# Shaping a small binder against CutA

A tryptophan on a strand of bacterial CutA, the divalent-cation tolerance protein, is the landmark of this site. Around it lie other aromatic rings, acidic side chains, polar loops and a helix.

Target sequence: MIPQKTSKAIVIFITAASNNEAKKIGHILIEENLIACCNIVQSVESIFRWQGKLHSEQEVLMLCKTREELFGTIEKRVRQLHSYEVPEIIAMPITQGSEDYLNWIVKETKPDQETRDK

The starting binder, 72 residues long: MEELRKEIIRLAKELEKLYKEVKSKVEIPESKEYAIESLIDAEKQVKRPRFKISERVIKELKEAIEYLEKRR

Here is the predicted structure of the unmutated complex.
Amino acid sequence: MIPQKTSKAIVIFITAASNNEAKKIGHILIEENLIACCNIVQSVESIFRWQGKLHSEQEVLMLCKTREELFGTIEKRVRQLHSYEVPEIIAMPITQGSEDYLNWIVKETKPDQETRDK
Amino acid sequence: MEELRKEIIRLAKELEKLYKEVKSKVEIPESKEYAIESLIDAEKQVKRPRFKISERVIKELKEAIEYLEKRR
């Protein structure tokens, strides 16, 4: 029996301060083969409490498709690029998807790609 | 903290003025435009409660200005 070698696809949600920041982060992550693609959803209103006060801010939401094992590397890279002290970087598994699409995610995100860390 | 905030605002305004001038004359790679435009946003983003005010932001702003100055 050949062991099934599979990488689980995930979607990573990243909240950016602006469209420009989302484009910067998305472009870099794709160039470094850390994500296959990202959707950038604009005009997100974020309501949150920070240091005891209620805030409402316009933000941008990124939906990044990648493989599960890259989450740690991506988190580290995004923290280097993000303007926030504590950026929102969370993930959910993609439990179902078309075979061709899921295969494409794996193809575009190779685990042995060199990280551009300076 | 207030000094860093003022400096970030000053540099972001300087960067925006220079970017508009250079962009009208020279083609700038798309990836550089995204980075520069994100740094320009710092002028208004610096007031957000989660914005990280640091010397790194100032260094990045100065580097972007230098990049554009070479292309005037």

All structures and outcomes here are computed by a model, and none is measured.

The binder lays its second helix along target Asn20, Lys24 and His27, while the following loop reaches target Trp50 and Tyr84. Each round changes the running best, initially the starting binder, and is compared with it. Changed residues always belong to the binder.

## Round 1: Position 37

We change glutamate 37 to glutamine. In the second helix, Glu37 rests against target Asn20 and hydrogen-bonds to it through the backbone.

The variant is predicted to bind better and becomes the running best. Gln37 keeps only the packing, so contacts do not explain the gain; shedding a negative charge may help.

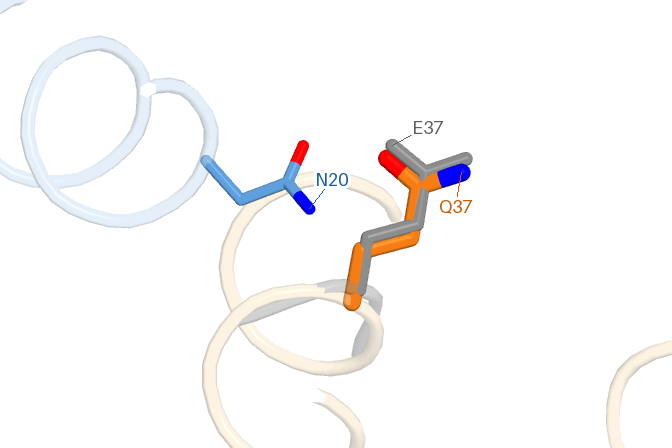
Glutamate 37 to glutamine beside target Asn20, with the old side chain gray, the new one orange and target residues blue. Dashes in these pictures mark polar contacts in a single prediction; a bond that most other predictions lack is treated as absent in the text.

## Round 2: Positions 31 and 48

We change serine 31 to leucine and arginine 48 to glutamate. Helical Ser31 grazes target His27 and Glu31. In the loop, Arg48 forms a salt bridge with target Glu57 and hydrogen-bonds to Tyr84 and the backbones of Ala17 and Gln58.

The pair ranks far worse, with no reliable placement on the target. Reversing a charge beside target Glu57 is a plausible cause, though Leu31 may contribute.

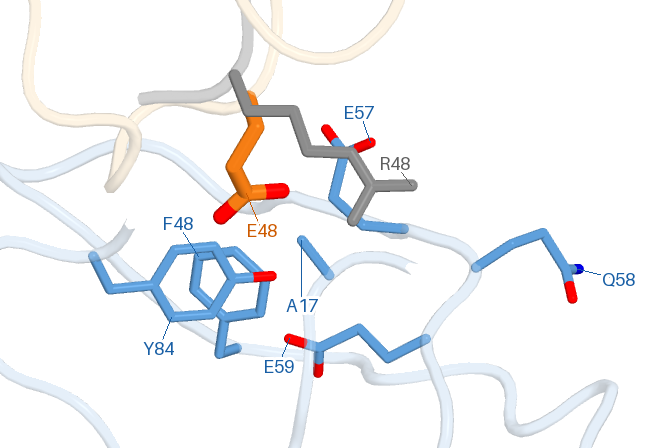
Arginine 48 to glutamate near target Ala17, Glu57, Gln58 and Tyr84.

## Round 3: Positions 38 and 49

We change serine 38 to asparagine and proline 49 to tyrosine. Helical Ser38 touches target Asn20, while loop residue Pro49 nestles against target Phe48, Trp50, His55 and Glu57.

Together they are predicted to weaken binding greatly, and the complex becomes uncertain. Proline may hold the loop in shape, or either larger residue may crowd the interface.

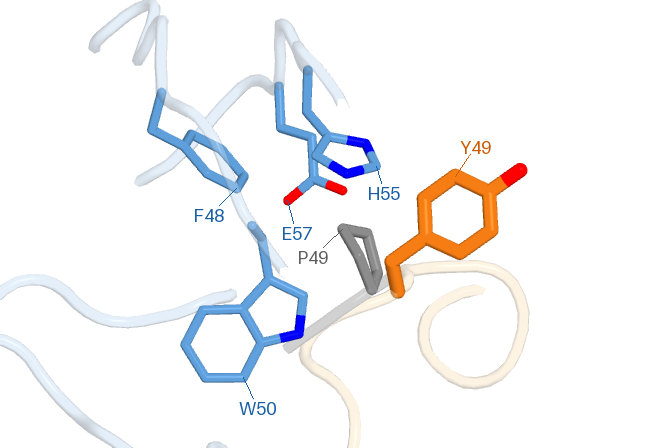
Proline 49 to tyrosine among target Phe48, Trp50, His55 and Glu57.

## Round 4: Positions 41, 51, 52 and 56

We change aspartate 41 to serine, phenylalanine 51 to leucine, lysine 52 to valine and arginine 56 to tyrosine. Helical Asp41 hydrogen-bonds to target Ser18 and Asn20. Phe51 touches target Ser83, and Lys52 pairs backbones with Ser83 and lies against Glu85. Arg56, in the third helix, skims target Gln80.

This set is expected to hurt badly. No dependable binding arrangement emerges, and no single change can be blamed.

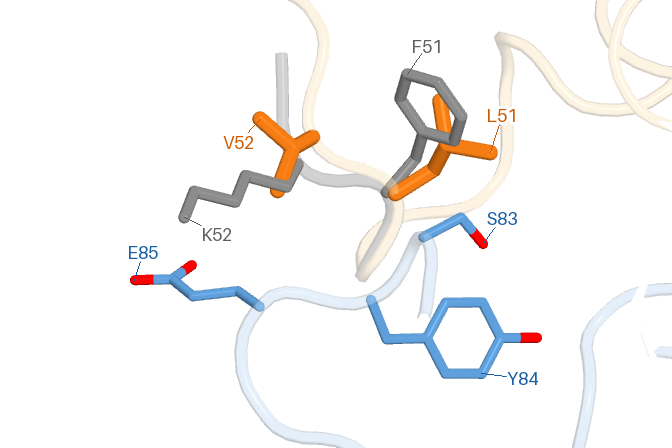
Lysine 52 to valine and phenylalanine 51 to leucine beside target Ser83, Tyr84 and Glu85.

## Round 5: Positions 37 and 51

We change glutamine 37 to leucine and phenylalanine 51 to tyrosine. The old residues lean on target Asn20 and Ser83, respectively.

The result ranks better, and both changes are carried forward. Each keeps its partner, leaving the gain unexplained by contacts, although leucine's preference for helices could contribute.

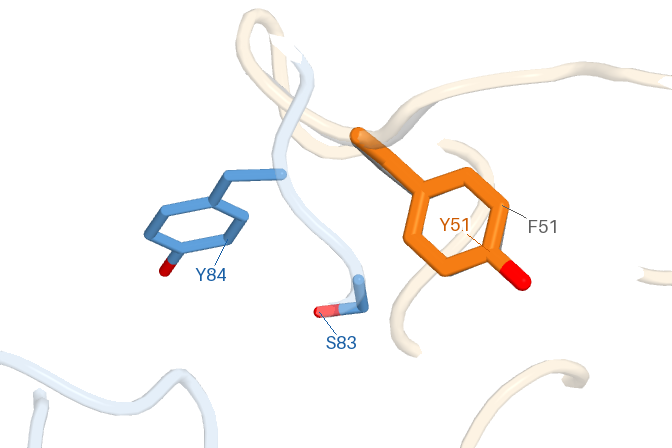
Phenylalanine 51 to tyrosine next to target Ser83 and Tyr84.

## Round 6: Positions 35 and 50

We change alanine 35 to methionine and arginine 50 to tyrosine. Helical Ala35 meets target Lys24. Arg50 lies against target Phe48, Trp50 and Tyr84, makes a salt bridge with Glu59 and pairs backbones with Glu85.

The design is predicted to bind far worse and finds no convincing position. Tyrosine cannot supply the salt bridge, and methionine may be too bulky.

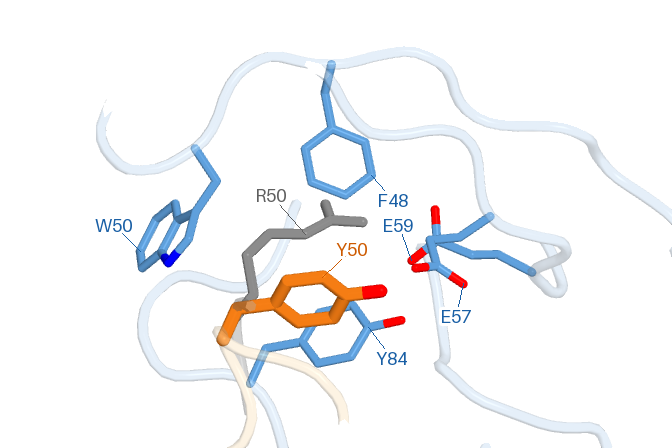
Arginine 50 to tyrosine among target Phe48, Trp50, Glu59 and Tyr84.

## Round 7: Positions 30, 35, 38 and 52

We change glutamate 30 to isoleucine, alanine 35 to serine, serine 38 to alanine and lysine 52 to arginine. On the target, Glu30 brushes His27, Ala35 touches Lys24, Ser38 touches Asn20 and Lys24, and Lys52 runs along Ser83 and Glu85.

The combination is predicted to strengthen binding and becomes the running best. Ile30 settles against target His27, Ser35 stays on Lys24, and Ala38 meets Asn20 and Glu21. Arg52 adds hydrogen bonds to the target backbone at Arg79, His82 and Tyr84. Its branched tip suits backbone oxygens, but the credit cannot be divided.

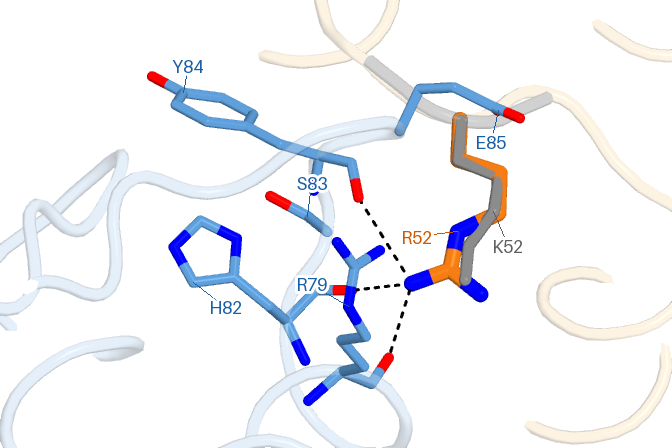
Lysine 52 to arginine near target Arg79, His82, Ser83, Tyr84 and Glu85.

## Round 8: Positions 34 and 51

We change tyrosine 34 to glutamine and tyrosine 51 to asparagine. Helical Tyr34 covers target Lys23, Lys24 and His27, and Tyr51 touches target Ser83.

A much worse ranking follows, without a trustworthy complex. Losing the broad rings may remove needed packing at either position.

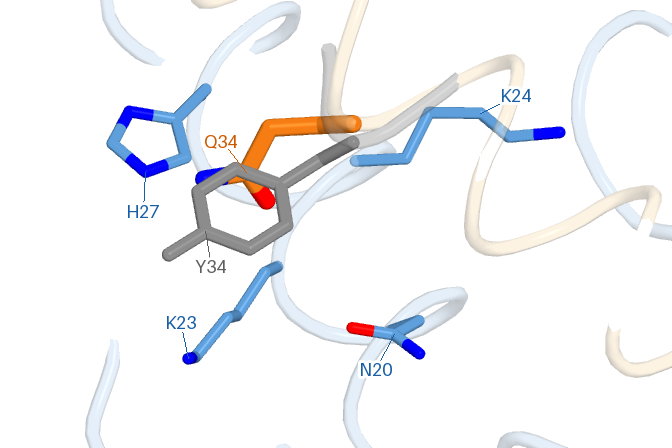
Tyrosine 34 to glutamine beside target Lys23, Lys24 and His27.

## Round 9: Positions 45 and 56

We change glutamine 45 to threonine and arginine 56 to glutamine. Both are peripheral: Gln45, in the second helix, grazes target Ala17 and Ser18, and Arg56 grazes target Arg79 and Gln80.

The pair is predicted to be helpful and is kept. Thr45 only brushes target Ala17 and Gln56 has no lasting partner, so the contacts offer no explanation.

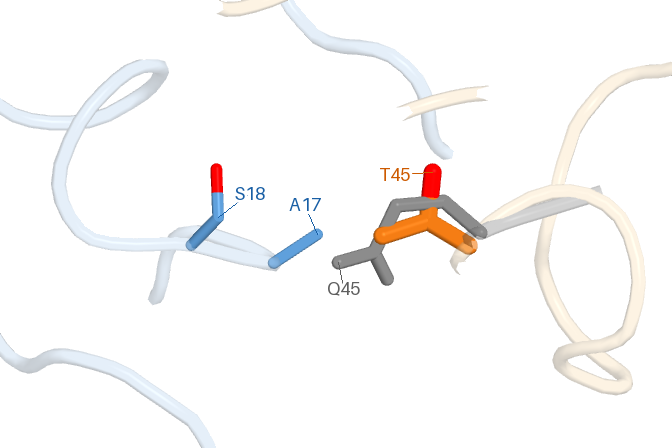
Glutamine 45 to threonine near target Ala17 and Ser18.

## Round 10: Position 50

We change arginine 50 to phenylalanine. Arg50 lies among the target's aromatic rings and reaches its Glu59.

The variant ranks worse. Phe50 retains the aromatic neighbors and backbone pairing but loses the salt bridge. Despite extra packing elsewhere, this pocket seems to need positive charge too.

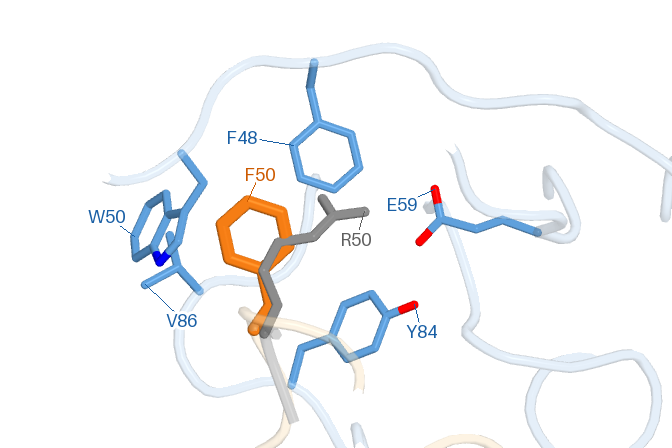
Arginine 50 to phenylalanine among target Phe48, Trp50, Glu59 and Tyr84.

## Round 11: Positions 37 and 50

We change leucine 37 to methionine and arginine 50 to aspartate. Leu37 touches target Asn20, and Arg50 fills the aromatic pocket beside target Glu59.

These changes are predicted to be very harmful. Met37 keeps its contact, whereas Asp50 loses target Phe48 and Glu59, the latter now pairing with binder Arg48. A short acid in this acidic pocket is the likelier culprit.

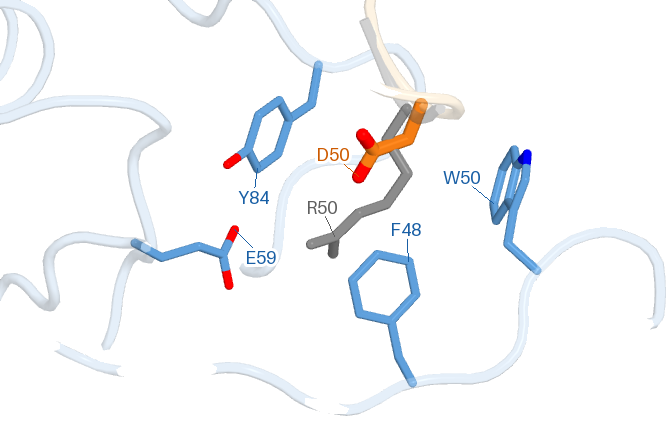
Arginine 50 to aspartate near target Phe48, Trp50, Glu59 and Tyr84.

## Round 12: Positions 31, 34, 48 and 51

We change serine 31 to glycine, tyrosine 34 to phenylalanine, arginine 48 to lysine and tyrosine 51 to glutamine. Ser31 now hydrogen-bonds to target Glu31, Tyr34 covers the target helix, Arg48 links target Ala17, Glu57, Gln58 and Tyr84, and Tyr51 touches target Ser83.

The set ranks far worse. Phe34 keeps its packing and Gln51 hydrogen-bonds to target Ser83, but Gly31 loses its bond and Lys48 holds only the backbones of target Ala17 and Gln58. Charge alone may not replace arginine, though the other changes confound this.

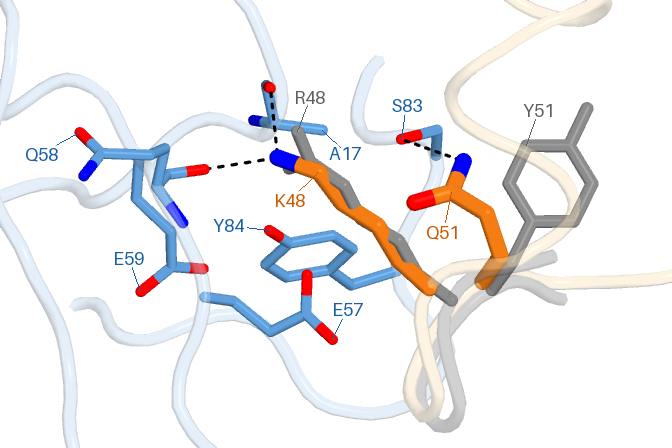
Arginine 48 to lysine and tyrosine 51 to glutamine near target Ala17, Glu57, Gln58 and Ser83.

## Round 13: Position 48

We change arginine 48 to asparagine. Arg48 holds target Glu57, Tyr84 and the nearby backbone.

Binding is predicted to weaken. Asn48 hydrogen-bonds to target Glu59 and Tyr84 but gives up the salt bridge and backbone bonds, suggesting that arginine's reach and charge matter.

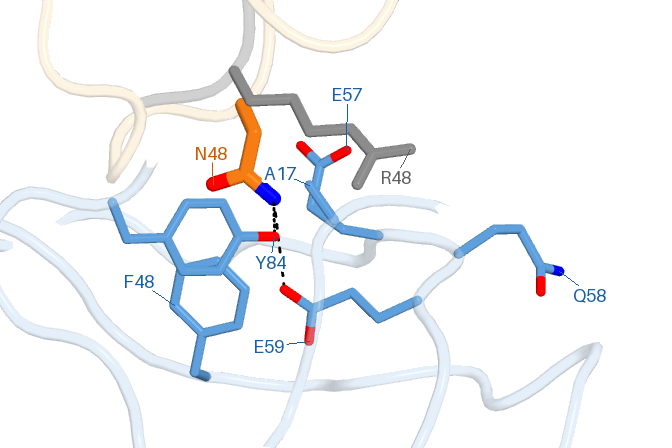
Arginine 48 to asparagine among target Ala17, Glu57, Glu59 and Tyr84.

## Round 14: Position 38

We change alanine 38 to glutamate. Ala38 sits against target Asn20 and Glu21.

The change is expected to hurt greatly. Glu38 gains a salt bridge with target Lys24 but approaches the like-charged Glu21, and binder Ser31 loses its hydrogen bond. Repulsion and crowding probably outweigh the new bridge.

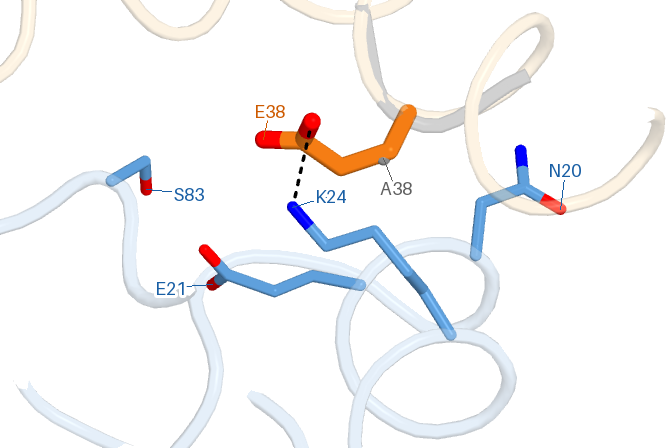
Alanine 38 to glutamate beside target Asn20, Glu21 and Lys24.

## Round 15: Positions 30, 35, 45 and 51

We change isoleucine 30 to proline, serine 35 to alanine, threonine 45 to leucine and tyrosine 51 to phenylalanine. In order, they touch target His27, Lys24, Ala17 (lightly) and Ser83.

The set is predicted to be harmless but no better, so the running best stays. Pro30 loosens its contact, Leu45 firms its own, and the others hold. These positions appear tolerant, although effects could cancel.

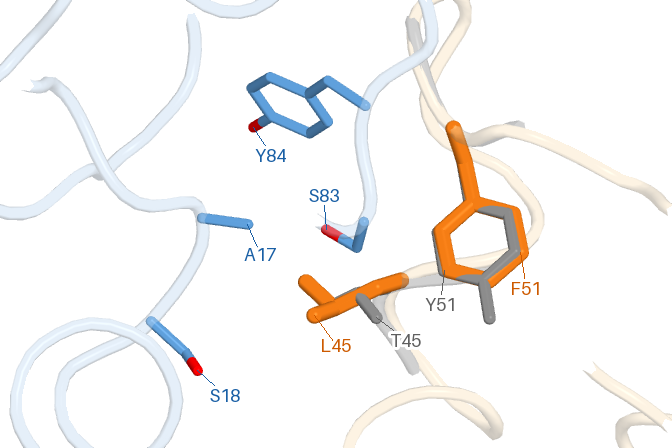
Tyrosine 51 to phenylalanine and threonine 45 to leucine near target Ser83 and Ala17.

## Round 16: Positions 35, 41, 51 and 52

We change serine 35 to glutamine, aspartate 41 to asparagine, tyrosine 51 to isoleucine and arginine 52 to tyrosine. Ser35 touches target Lys24, Asp41 bonds to target Ser18 and Asn20, and Tyr51 and Arg52 follow the target loop around Ser83.

This design is predicted to bind much worse, and its placement is unresolved. Disturbed hydrogen bonding at 41 or 52 is one possible reason.

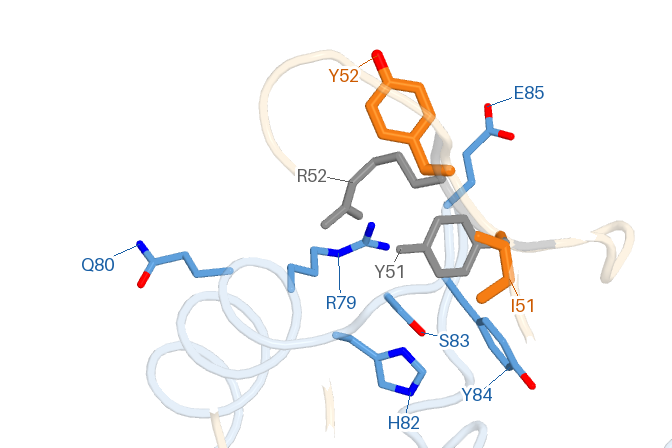
Arginine 52 to tyrosine and tyrosine 51 to isoleucine beside target His82, Ser83, Tyr84 and Glu85.

## Round 17: Positions 34 and 41

We change tyrosine 34 to tryptophan and aspartate 41 to histidine. Tyr34 rests on target Lys23, Lys24 and His27, and Asp41 hydrogen-bonds to target Ser18 and Asn20.

The pair ranks far worse. Trp34 keeps the same partners, while His41 merely touches target Ser18. The lost hydrogen bonds make position 41 the stronger suspect.

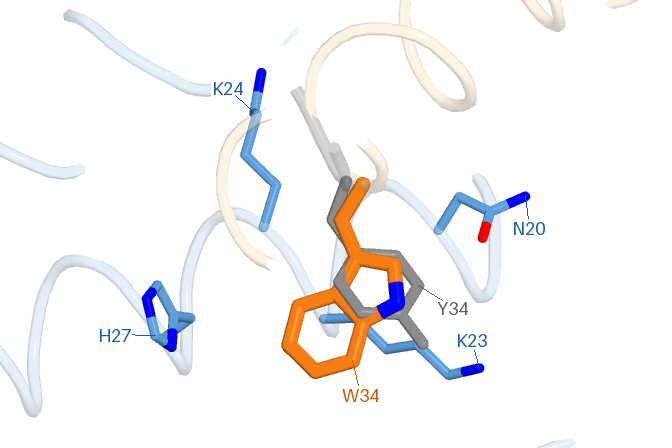
Tyrosine 34 to tryptophan against target Lys23, Lys24 and His27.

## Round 18: Positions 31 and 48

We change serine 31 to glutamate and arginine 48 to asparagine. Ser31 hydrogen-bonds to target Glu31, and Arg48 pairs with target Glu57.

The changes are predicted to be harmful. The binder's new Glu31 faces the target's Glu31, like charges together, and Asn48 again lacks the salt bridge. Asn48 alone already ranks worse, so the glutamate's own cost is unclear.

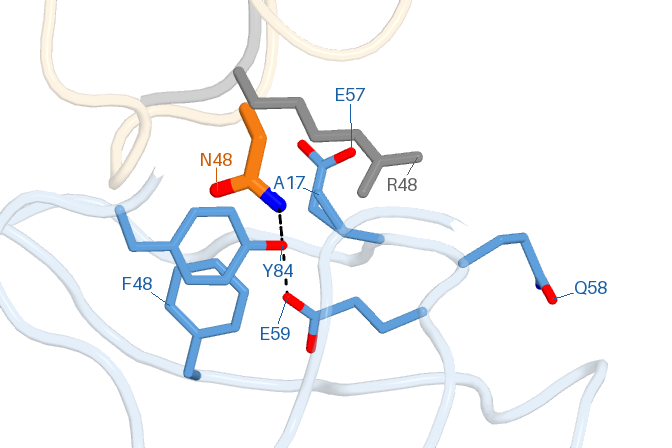
Arginine 48 to asparagine near target Glu57, Gln58, Glu59 and Tyr84.

## Round 19: Position 41

We change aspartate 41 to tyrosine. Asp41 bridges target Ser18 and Asn20 with hydrogen bonds.

On its own, this change is predicted to weaken binding sharply. Tyr41 leans on target Ser18 without those bonds, suggesting that this polar spot suits a compact hydrogen-bond acceptor.

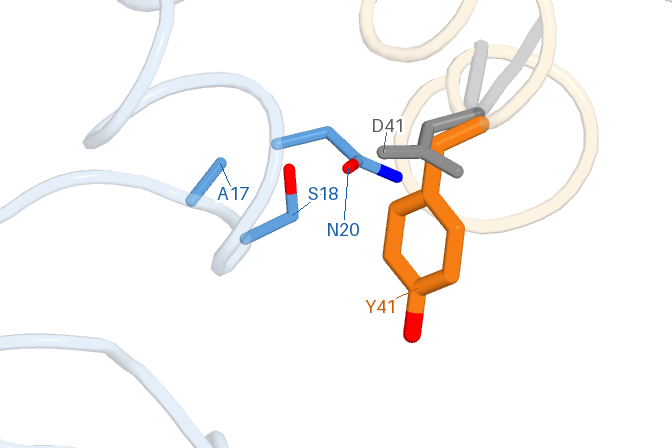
Aspartate 41 to tyrosine beside target Ala17, Ser18 and Asn20.

## What CutA wants from a binder

The best design comes from round 9 and carries Ile30, Ser35, Leu37, Ala38, Thr45, Tyr51, Arg52 and Gln56. It ranks far better than the start, with a confidently predicted interface.

Its sequence: MEELRKEIIRLAKELEKLYKEVKSKVEIPISKEYSILALIDAEKTVKRPRYRISEQVIKELKEAIEYLEKRR

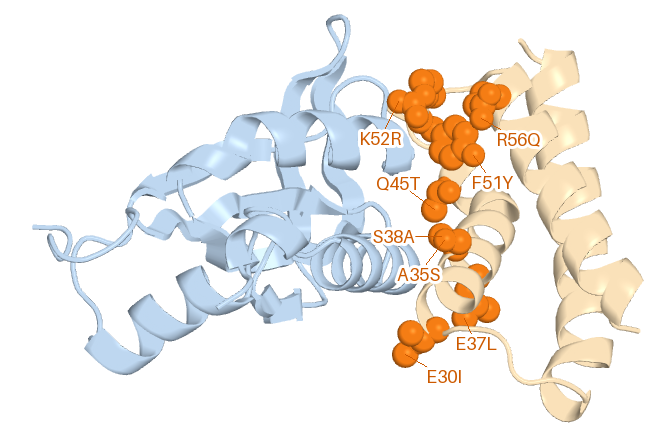
The whole final complex, with the target pale blue, the binder pale orange and side chains that differ from the start as orange spheres.

The predictions favor arginine at binder position 48, reaching target Glu57 and nearby backbone, and at 50, lying among aromatic rings beside target Glu59. They favor aspartate at 41 for target Ser18 and Asn20, an uncharged residue at 37 and a small one at 38.

Evidence from combined changes is less certain. It supports tyrosine at 34 against the target helix, proline at 49 beside target Trp50, an aromatic ring at 51 and arginine at 52 for the target's loop backbone.

The predictions disfavor acids facing the target's glutamates, bulky rings at 41, and extra packing gained at the cost of the binder's established salt bridges and hydrogen bonds.